Designing a minibinder against a phosphatidylinositol kinase

The target is a phosphatidylinositol kinase from Bacteroidota, or possibly one domain of it. Its site consists mostly of loops and helical segments.

Target sequence: MRKAIVYCHDTEAGLLEESTPGRGYTFTYDKQYMMDRTHDPVSLTMPFREEPYQSGYLFPVFTNMLPEGANRKIVCRSWRLDEKDFFGLLLKIATHDTIGAITVKEVES

Starting minibinder, 82 residues: SRRRRLRRIRRRIRRLFRRSPEARRLLRRGASIEELAEAVARNLGRDPDVKPFANPDQQQPFLNLIDSALNDGEPPEDLRRL

This is the structural model for those sequences.
């Protein structure tokens, strides 16, 4: 199991968990993050709710952050990552200075 | 071209979630991205570019397309405040 704290505009927005590599993903909003009405959801497809989101796929808000095509191949070779390990790619590329508002930080389990 | 077709489909997806009470209710209740994709398939399933998403090999790309469609344009204000 791998975990990451998800930040939106440098504020902790929630916890992303991978229970089964490539198959089992859970995202849980931080309660204080949701209660502040100035905060946005991480994606319009994932509005605020207390119940965790669950999916068999890495949530698209994160997958859409990943490099595509030739750039993906370059990044995966540089980090010795499997191109299908989207969570691993996310942990490598989204720790700082992302184009959007979202960053992540791995949490040891 | 493939890029032009994808832009057209993304516009149709945005319009669906902007105009359909069913689709908007799914968003308000926090339906899974898979459930949102089923709604898109039901409403846009006759489009040749949407029809292949019944194929499991295209599921991840379809989910990505829906998310990008909703976040990439100017969404209705009420979708931001569900």

At the start, the binder's fifth helix meets target residues S43, L44, T45 and Y57 in loops, and P60, T63, N64 and F86 in helices. Both chains have an N64, so watch which is meant. All structures and binding effects here are computed, not measured, and may be mistaken. Each round mutates the best design so far, the incumbent, and is judged against it.

1. Would dropping L27V, L63R and N64Y mean missing a better binder? Result: No, predicted binding declines sharply. In the incumbent, L63 rests against target Y57, N64 meets target T63 and N64, and L27 only grazes the site. The variant has no reliable pose, so the three effects cannot be separated.

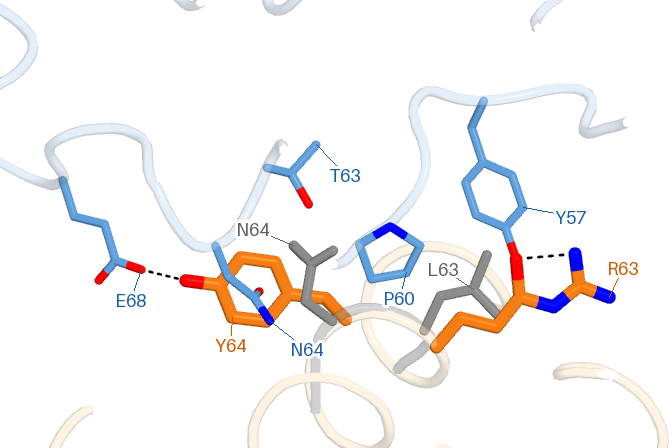
N64Y and L63R near target Y57, P60, T63 and N64, with old side chains gray, new ones orange and target residues blue. The close-ups each come from a single predicted structure, whose polar contacts are dashed; the text goes by what most predictions agree on, which may be fewer bonds.

2. Do G30Y and L79V tend to improve or spoil binding? Result: They are predicted to spoil it badly. The binder's loop residue G30 hydrogen-bonds through its backbone to target R49, while L79 brushes target L44. No dependable complex emerges; perhaps the loop needs a shape that glycine adopts more easily.

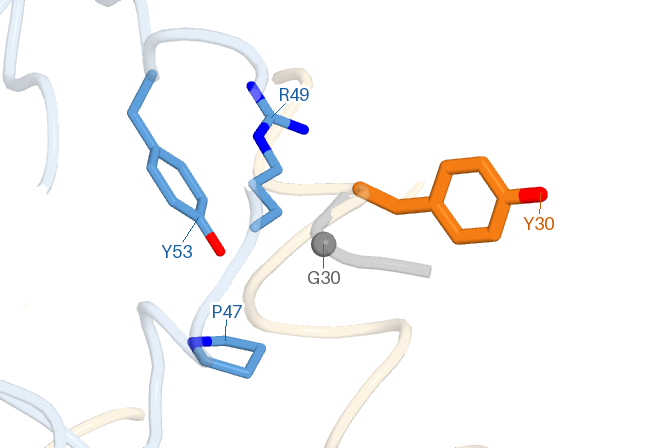
G30Y, overlaid on the incumbent's pose, near target P47, R49 and Y53.

3. With A31L, L63F and L82Q, is binding increased, decreased or unchanged? Result: Greatly decreased, in the prediction. The binder's A31 is peripheral, L63 touches target Y57, and the terminal L82 lies against target P47. Phenylalanine might seem a natural partner for tyrosine, but the variant's placement is too uncertain to show any pairing.

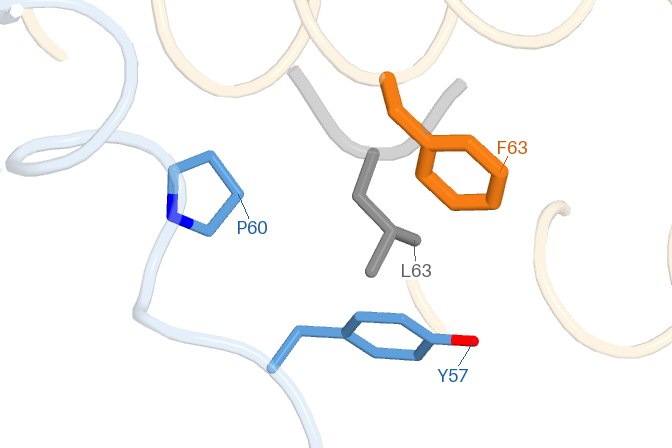
L63F, overlaid on the incumbent's pose, near target Y57 and P60.

4. Do Q59I and N71L raise, lower or preserve binding? Result: They lower predicted binding steeply. On the fifth helix, Q59 leans on target Y57, and N71 hydrogen-bonds to target S43 and the backbone of target L44. A leucine side chain cannot make those bonds, which may be why no clear pose remains.

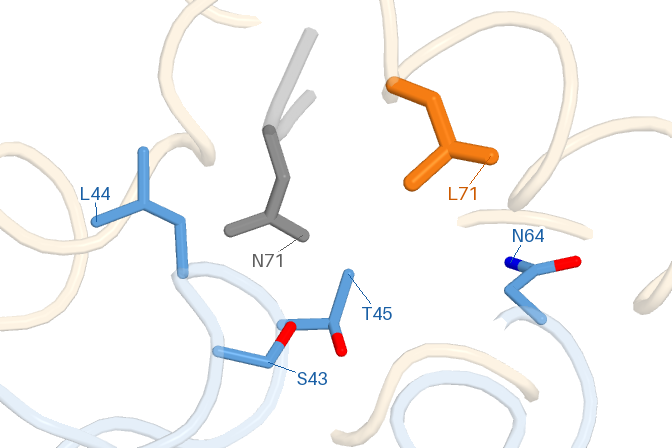
N71L, overlaid on the incumbent's pose, near target S43, L44, T45 and N64.

5. Would we lose a better binder by discarding E34T and R81D? Result: No, computed binding declines. On the third helix, threonine loses the hydrogen bond from E34 to target S55. On the sixth, aspartate removes a positive charge near target R37 but finds no steady partner. The binder's N64 also trades packing on target T63 for a hydrogen bond. Any relief from repulsion seems too small to offset the other changes.

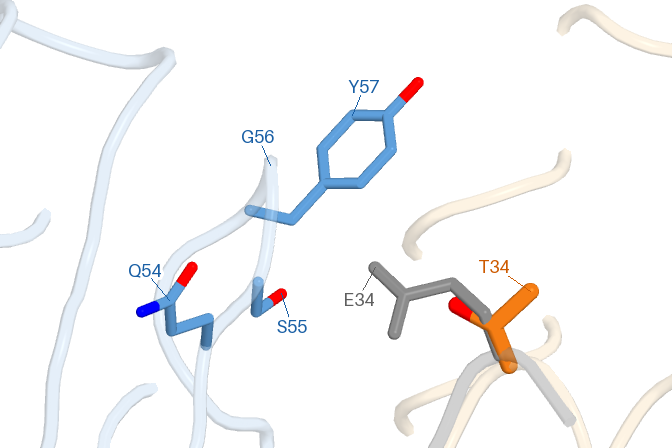
E34T near target Q54, S55, G56 and Y57.

6. Are I33A and N71Y likely to help or harm binding? Result: The prediction is severe harm, with no settled pose. The binder's I33, on the third helix, covers target T45 and P60, and alanine offers much less surface. Tyrosine may also be too large to reproduce N71's bonds to the target loop.

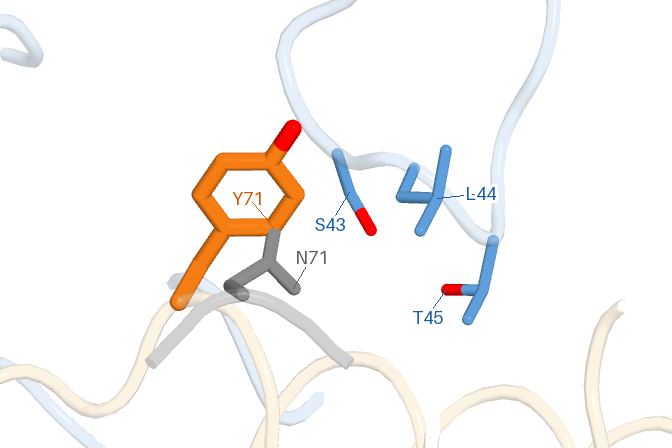
N71Y near target S43, L44 and T45.

7. How should we classify the effect of N71I and R80Y? Result: Predicted binding is much decreased, and the binder cannot be placed reliably. Isoleucine removes the amide that bonds to target S43 and L44, while tyrosine removes the charge behind R80's salt bridge to target D40. Either loss could matter.

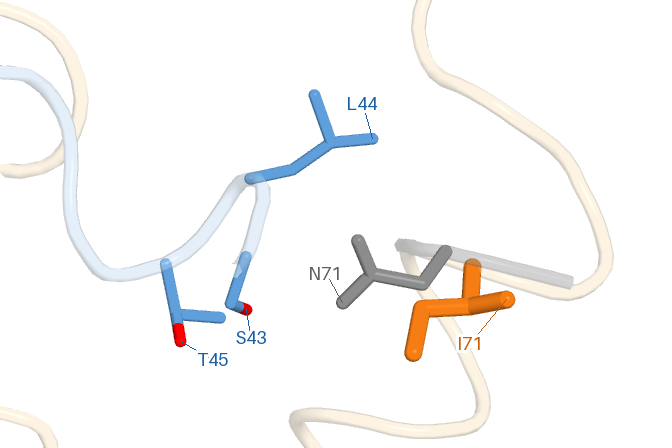
N71I near target S43, L44 and T45.

8. Which way, if any, do G30W and Q60L move binding? Result: Far lower, as modelled. The binder's Q60, on the fifth helix, lies against target Y57 and F86 and bonds to the backbone of target L58. Leucine lacks its polar tip, and tryptophan may strain the glycine loop, but there is no trustworthy pose to check.

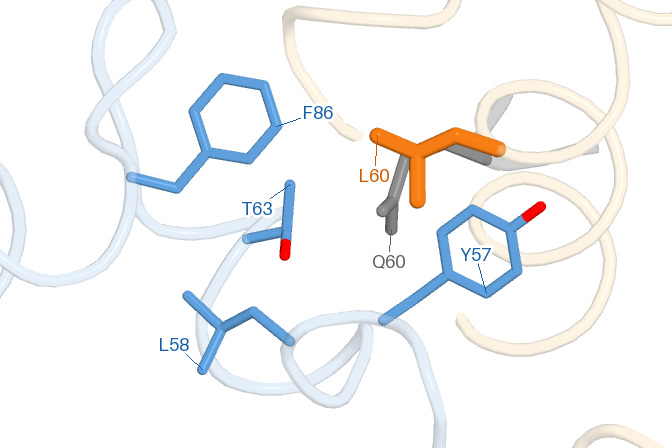
Q60L, overlaid on the incumbent's pose, near target Y57, L58, T63 and F86.

9. Would passing over Q60Y and D67M cost us a better binder? Result: No, expected binding falls heavily. The binder's D67, midway along the fifth helix, hydrogen-bonds to target S43, T45 and N64. Methionine is a poor substitute in that network, and tyrosine adds bulk at binder position 60. Either could explain the lack of a definite pose.

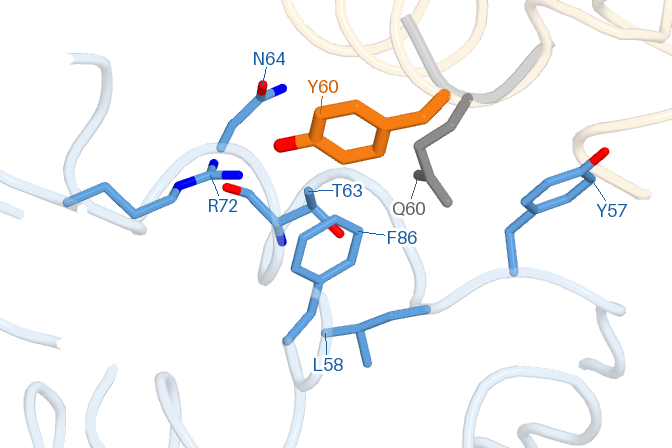
Q60Y, overlaid on the incumbent's pose, near target Y57, L58, T63 and F86.

10. Do S32T, N71T and P75T improve binding or spoil it? Result: They greatly weaken predicted binding and leave the pose unresolved. In the binder's loops, S32 skims target Q54 and P75 rests on target L44. Threonine keeps binder position 71 polar, but may lack asparagine's reach.

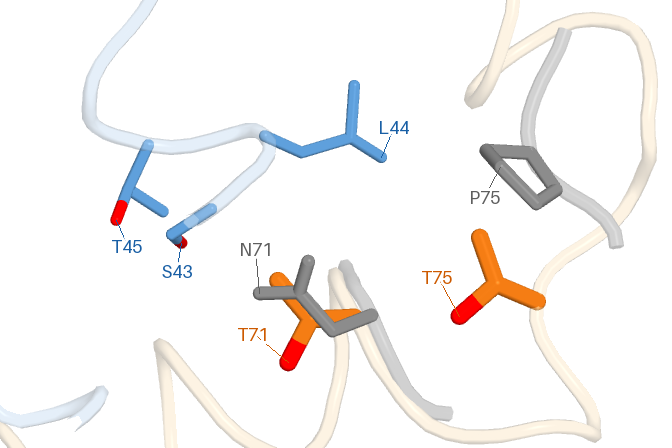
N71T and P75T near target S43, L44 and T45.

11. Do Q60M and N64L leave binding increased, decreased or unchanged? Result: Strongly decreased, by computation. Both replace binder amides with hydrophobic side chains, facing target Y57 and F86 in one case and target T63 and N64 in the other. No convincing pose is found, so a preference for polar partners here is only an inference.

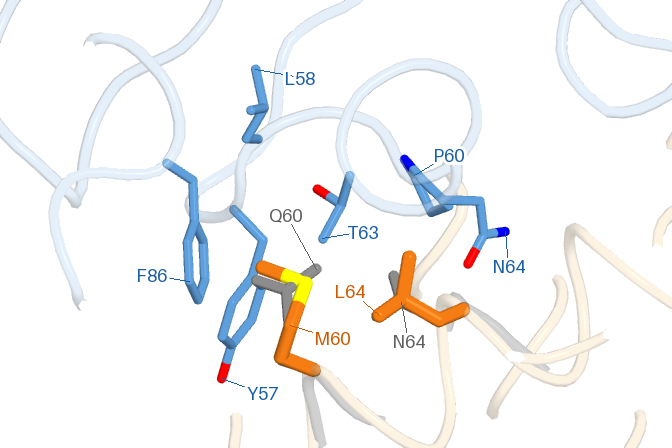
N64L and Q60M, overlaid on the incumbent's pose, near target Y57, T63, N64 and F86.

12. Do I9V and D78E raise, lower or preserve binding? Result: They raise predicted binding, and the variant becomes the incumbent. Position 9, on the first helix, has no steady target contact before or after. On the sixth helix, the longer E78 now approaches target E68, a like charge. So does the binder's E77, which also gains packing and a backbone hydrogen bond there, while P75 and L82 release target L44 and P47. The new E77 contacts may outweigh the repulsion, but neither mutation can be credited alone.

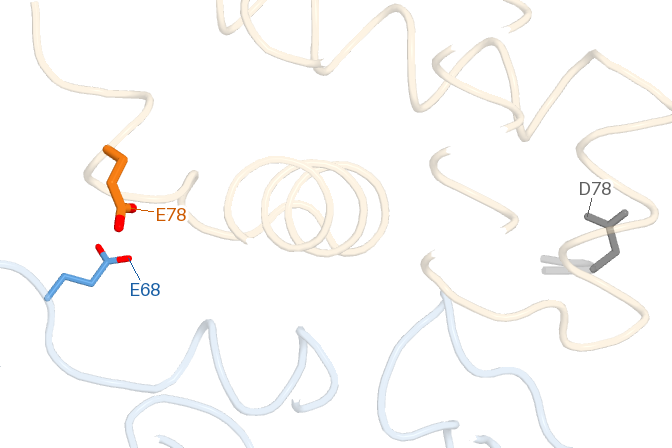
D78E near target E68, with the earlier binder overlaid on the new pose.

13. Would dropping P52A and Q59P mean missing a better binder? Result: Yes, predicted binding improves, and both join the incumbent. Binder position 52, on the fourth helix, still has no steady target contact. P59 keeps glutamine's packing against target Y57, and neighbouring Q60 gains a hydrogen bond to target T63. Proline often suits the start of a helix and may steady this one.

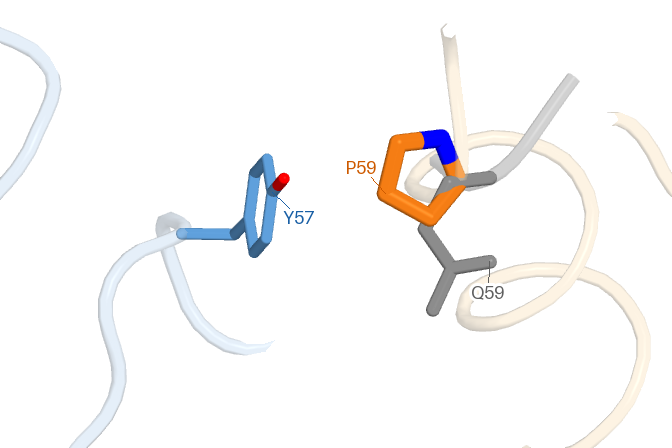
Q59P near target Y57.

14. Do L63R, N64Y and D67E tend to help or harm binding? Result: They harm it greatly in the prediction, and no firm pose appears. The pair from round 1 again puts charge beside target Y57 and bulk beside target T63. Glutamate keeps D67's charge, but its extra length may misalign the bonds to target S43 and T45.

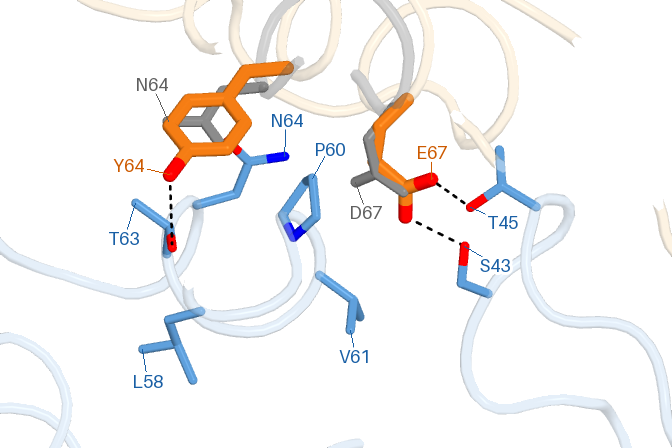
D67E and N64Y near target S43, T45, P60, T63 and N64.

15. How would you classify I33A, Q60R and D67E? Result: Modelled binding is sharply decreased. Together they shrink the side chain over target T45 and P60, add charge by target Y57 and F86, and lengthen the central acid. With the pose uncertain, no single cause stands out.

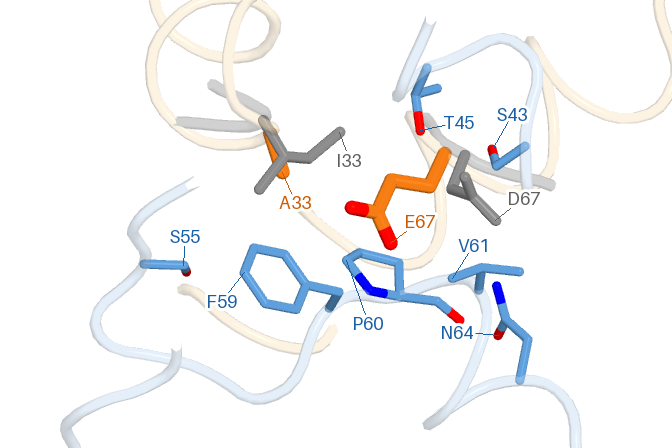
D67E and I33A, overlaid on the incumbent's pose, near target S43, T45, P60 and N64.

16. Is binding raised, lowered or preserved by A41G and L63G? Result: It is predicted to be far lower, with no credible pose. The binder's A41, on the third helix, has no steady target contact. Glycine at 63 removes the side chain that meets target Y57 and may also loosen the fifth helix.

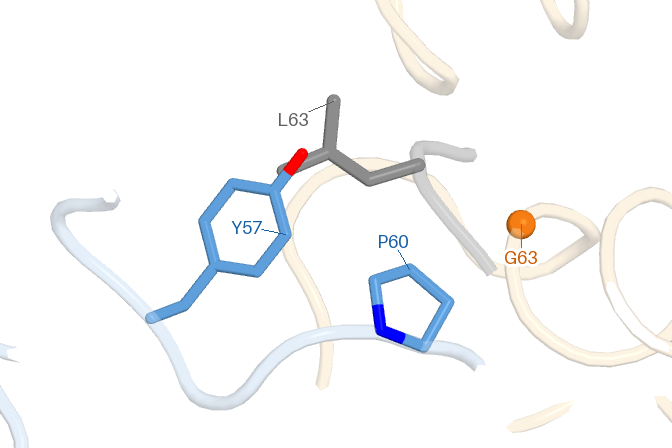
L63G near target Y57 and P60.

17. If we set aside R29E and Q60E, do we miss a better binder? Result: No, predicted binding drops steeply. Binder position 29, on the second helix, only grazes target R49 either way. E60 still lies against target Y57 and F86 but loses glutamine's hydrogen bonds to target L58 and T63. A negative charge beside those aromatic rings may be costly, though R29E could contribute too.

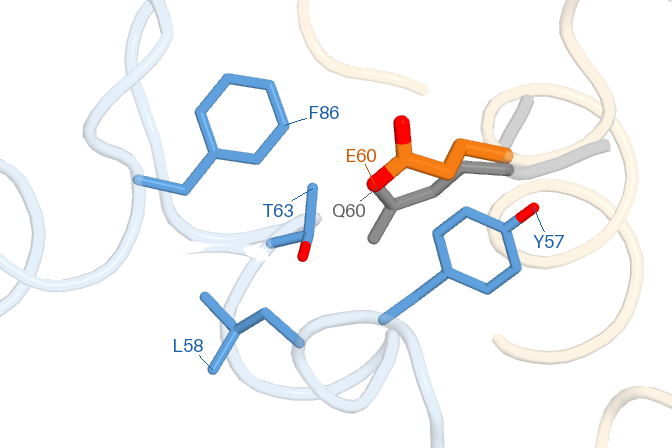
Q60E near target Y57, L58, T63 and F86.

18. Do I33M, V40I and A41G tend to improve or spoil binding? Result: They improve computed binding, and all three enter the incumbent. M33 covers target T45 and P60 as isoleucine did, perhaps with a more adaptable fit, while binder positions 40 and 41 have no steady target contact. E34 loses its bond to target S55, and Q60 its bonds to target L58 and T63, so the contacts do not explain the gain. This also cautions against blaming rounds 5 and 17 on those bonds alone.

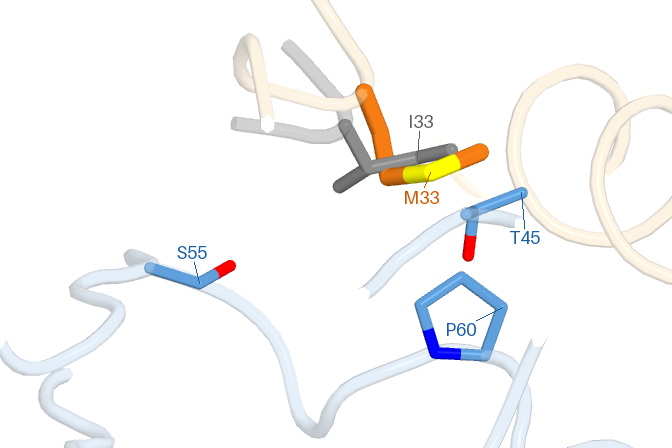
I33M near target T45, S55 and P60.

19. With L63G and P76A, is binding increased, decreased or unchanged? Result: Decreased, as predicted. G63 gives up target Y57 and only brushes target P60, while binder loop position 76 shifts its faint contact from target N64 and E68 to L44. The binder's Q60 also leaves target Y57, L70 leaves target T45, and E77 loses its backbone bond to target E68. New contacts from binder D57 to target R72 and F86, and from binder Q58 to target Y57, apparently do not compensate.

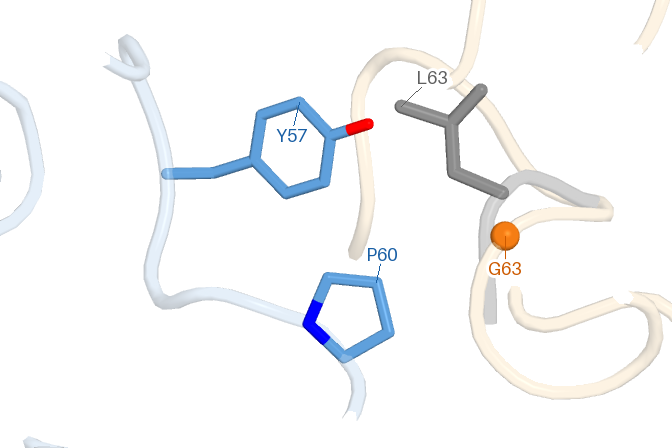
L63G beside target Y57 and P60.

The best design comes from round 18. It carries I9V, I33M, V40I, A41G, P52A, Q59P and D78E, has a confidently modelled interface, and is predicted to bind far better than the start.

Final sequence: SRRRRLRRVRRRIRRLFRRSPEARRLLRRGASMEELAEAIGRNLGRDPDVKAFANPDQPQPFLNLIDSALNDGEPPEELRRL

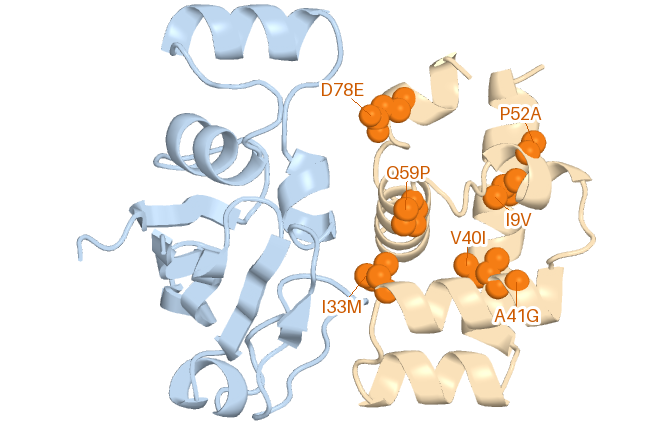
The final complex, with the target pale blue, the binder pale orange and side chains that differ from the start as orange spheres.

The predictions favor a binder whose fifth helix carries the interface with short polar side chains: D67 bonding to target S43 and T45, N71 to target S43 and the L44 backbone, and N64 meeting target T63 and N64. Around these they favor packing, with binder P59, Q60 and L63 against target Y57, and hydrophobic L27, M33, L36 and L70 around target T45. At the edges, binder R29 and G30 make backbone bonds to target R49, and E77 engages target E68 and G69.

They disfavor variants with aromatic residues at binder position 30, alanine at 33, or any tested replacement of Q60, L63, N64, D67 or N71, even a conservative one. Because mutations always come in groups, these are patterns rather than isolated effects. The predicted gains come from keeping that central set intact and making modest changes around it.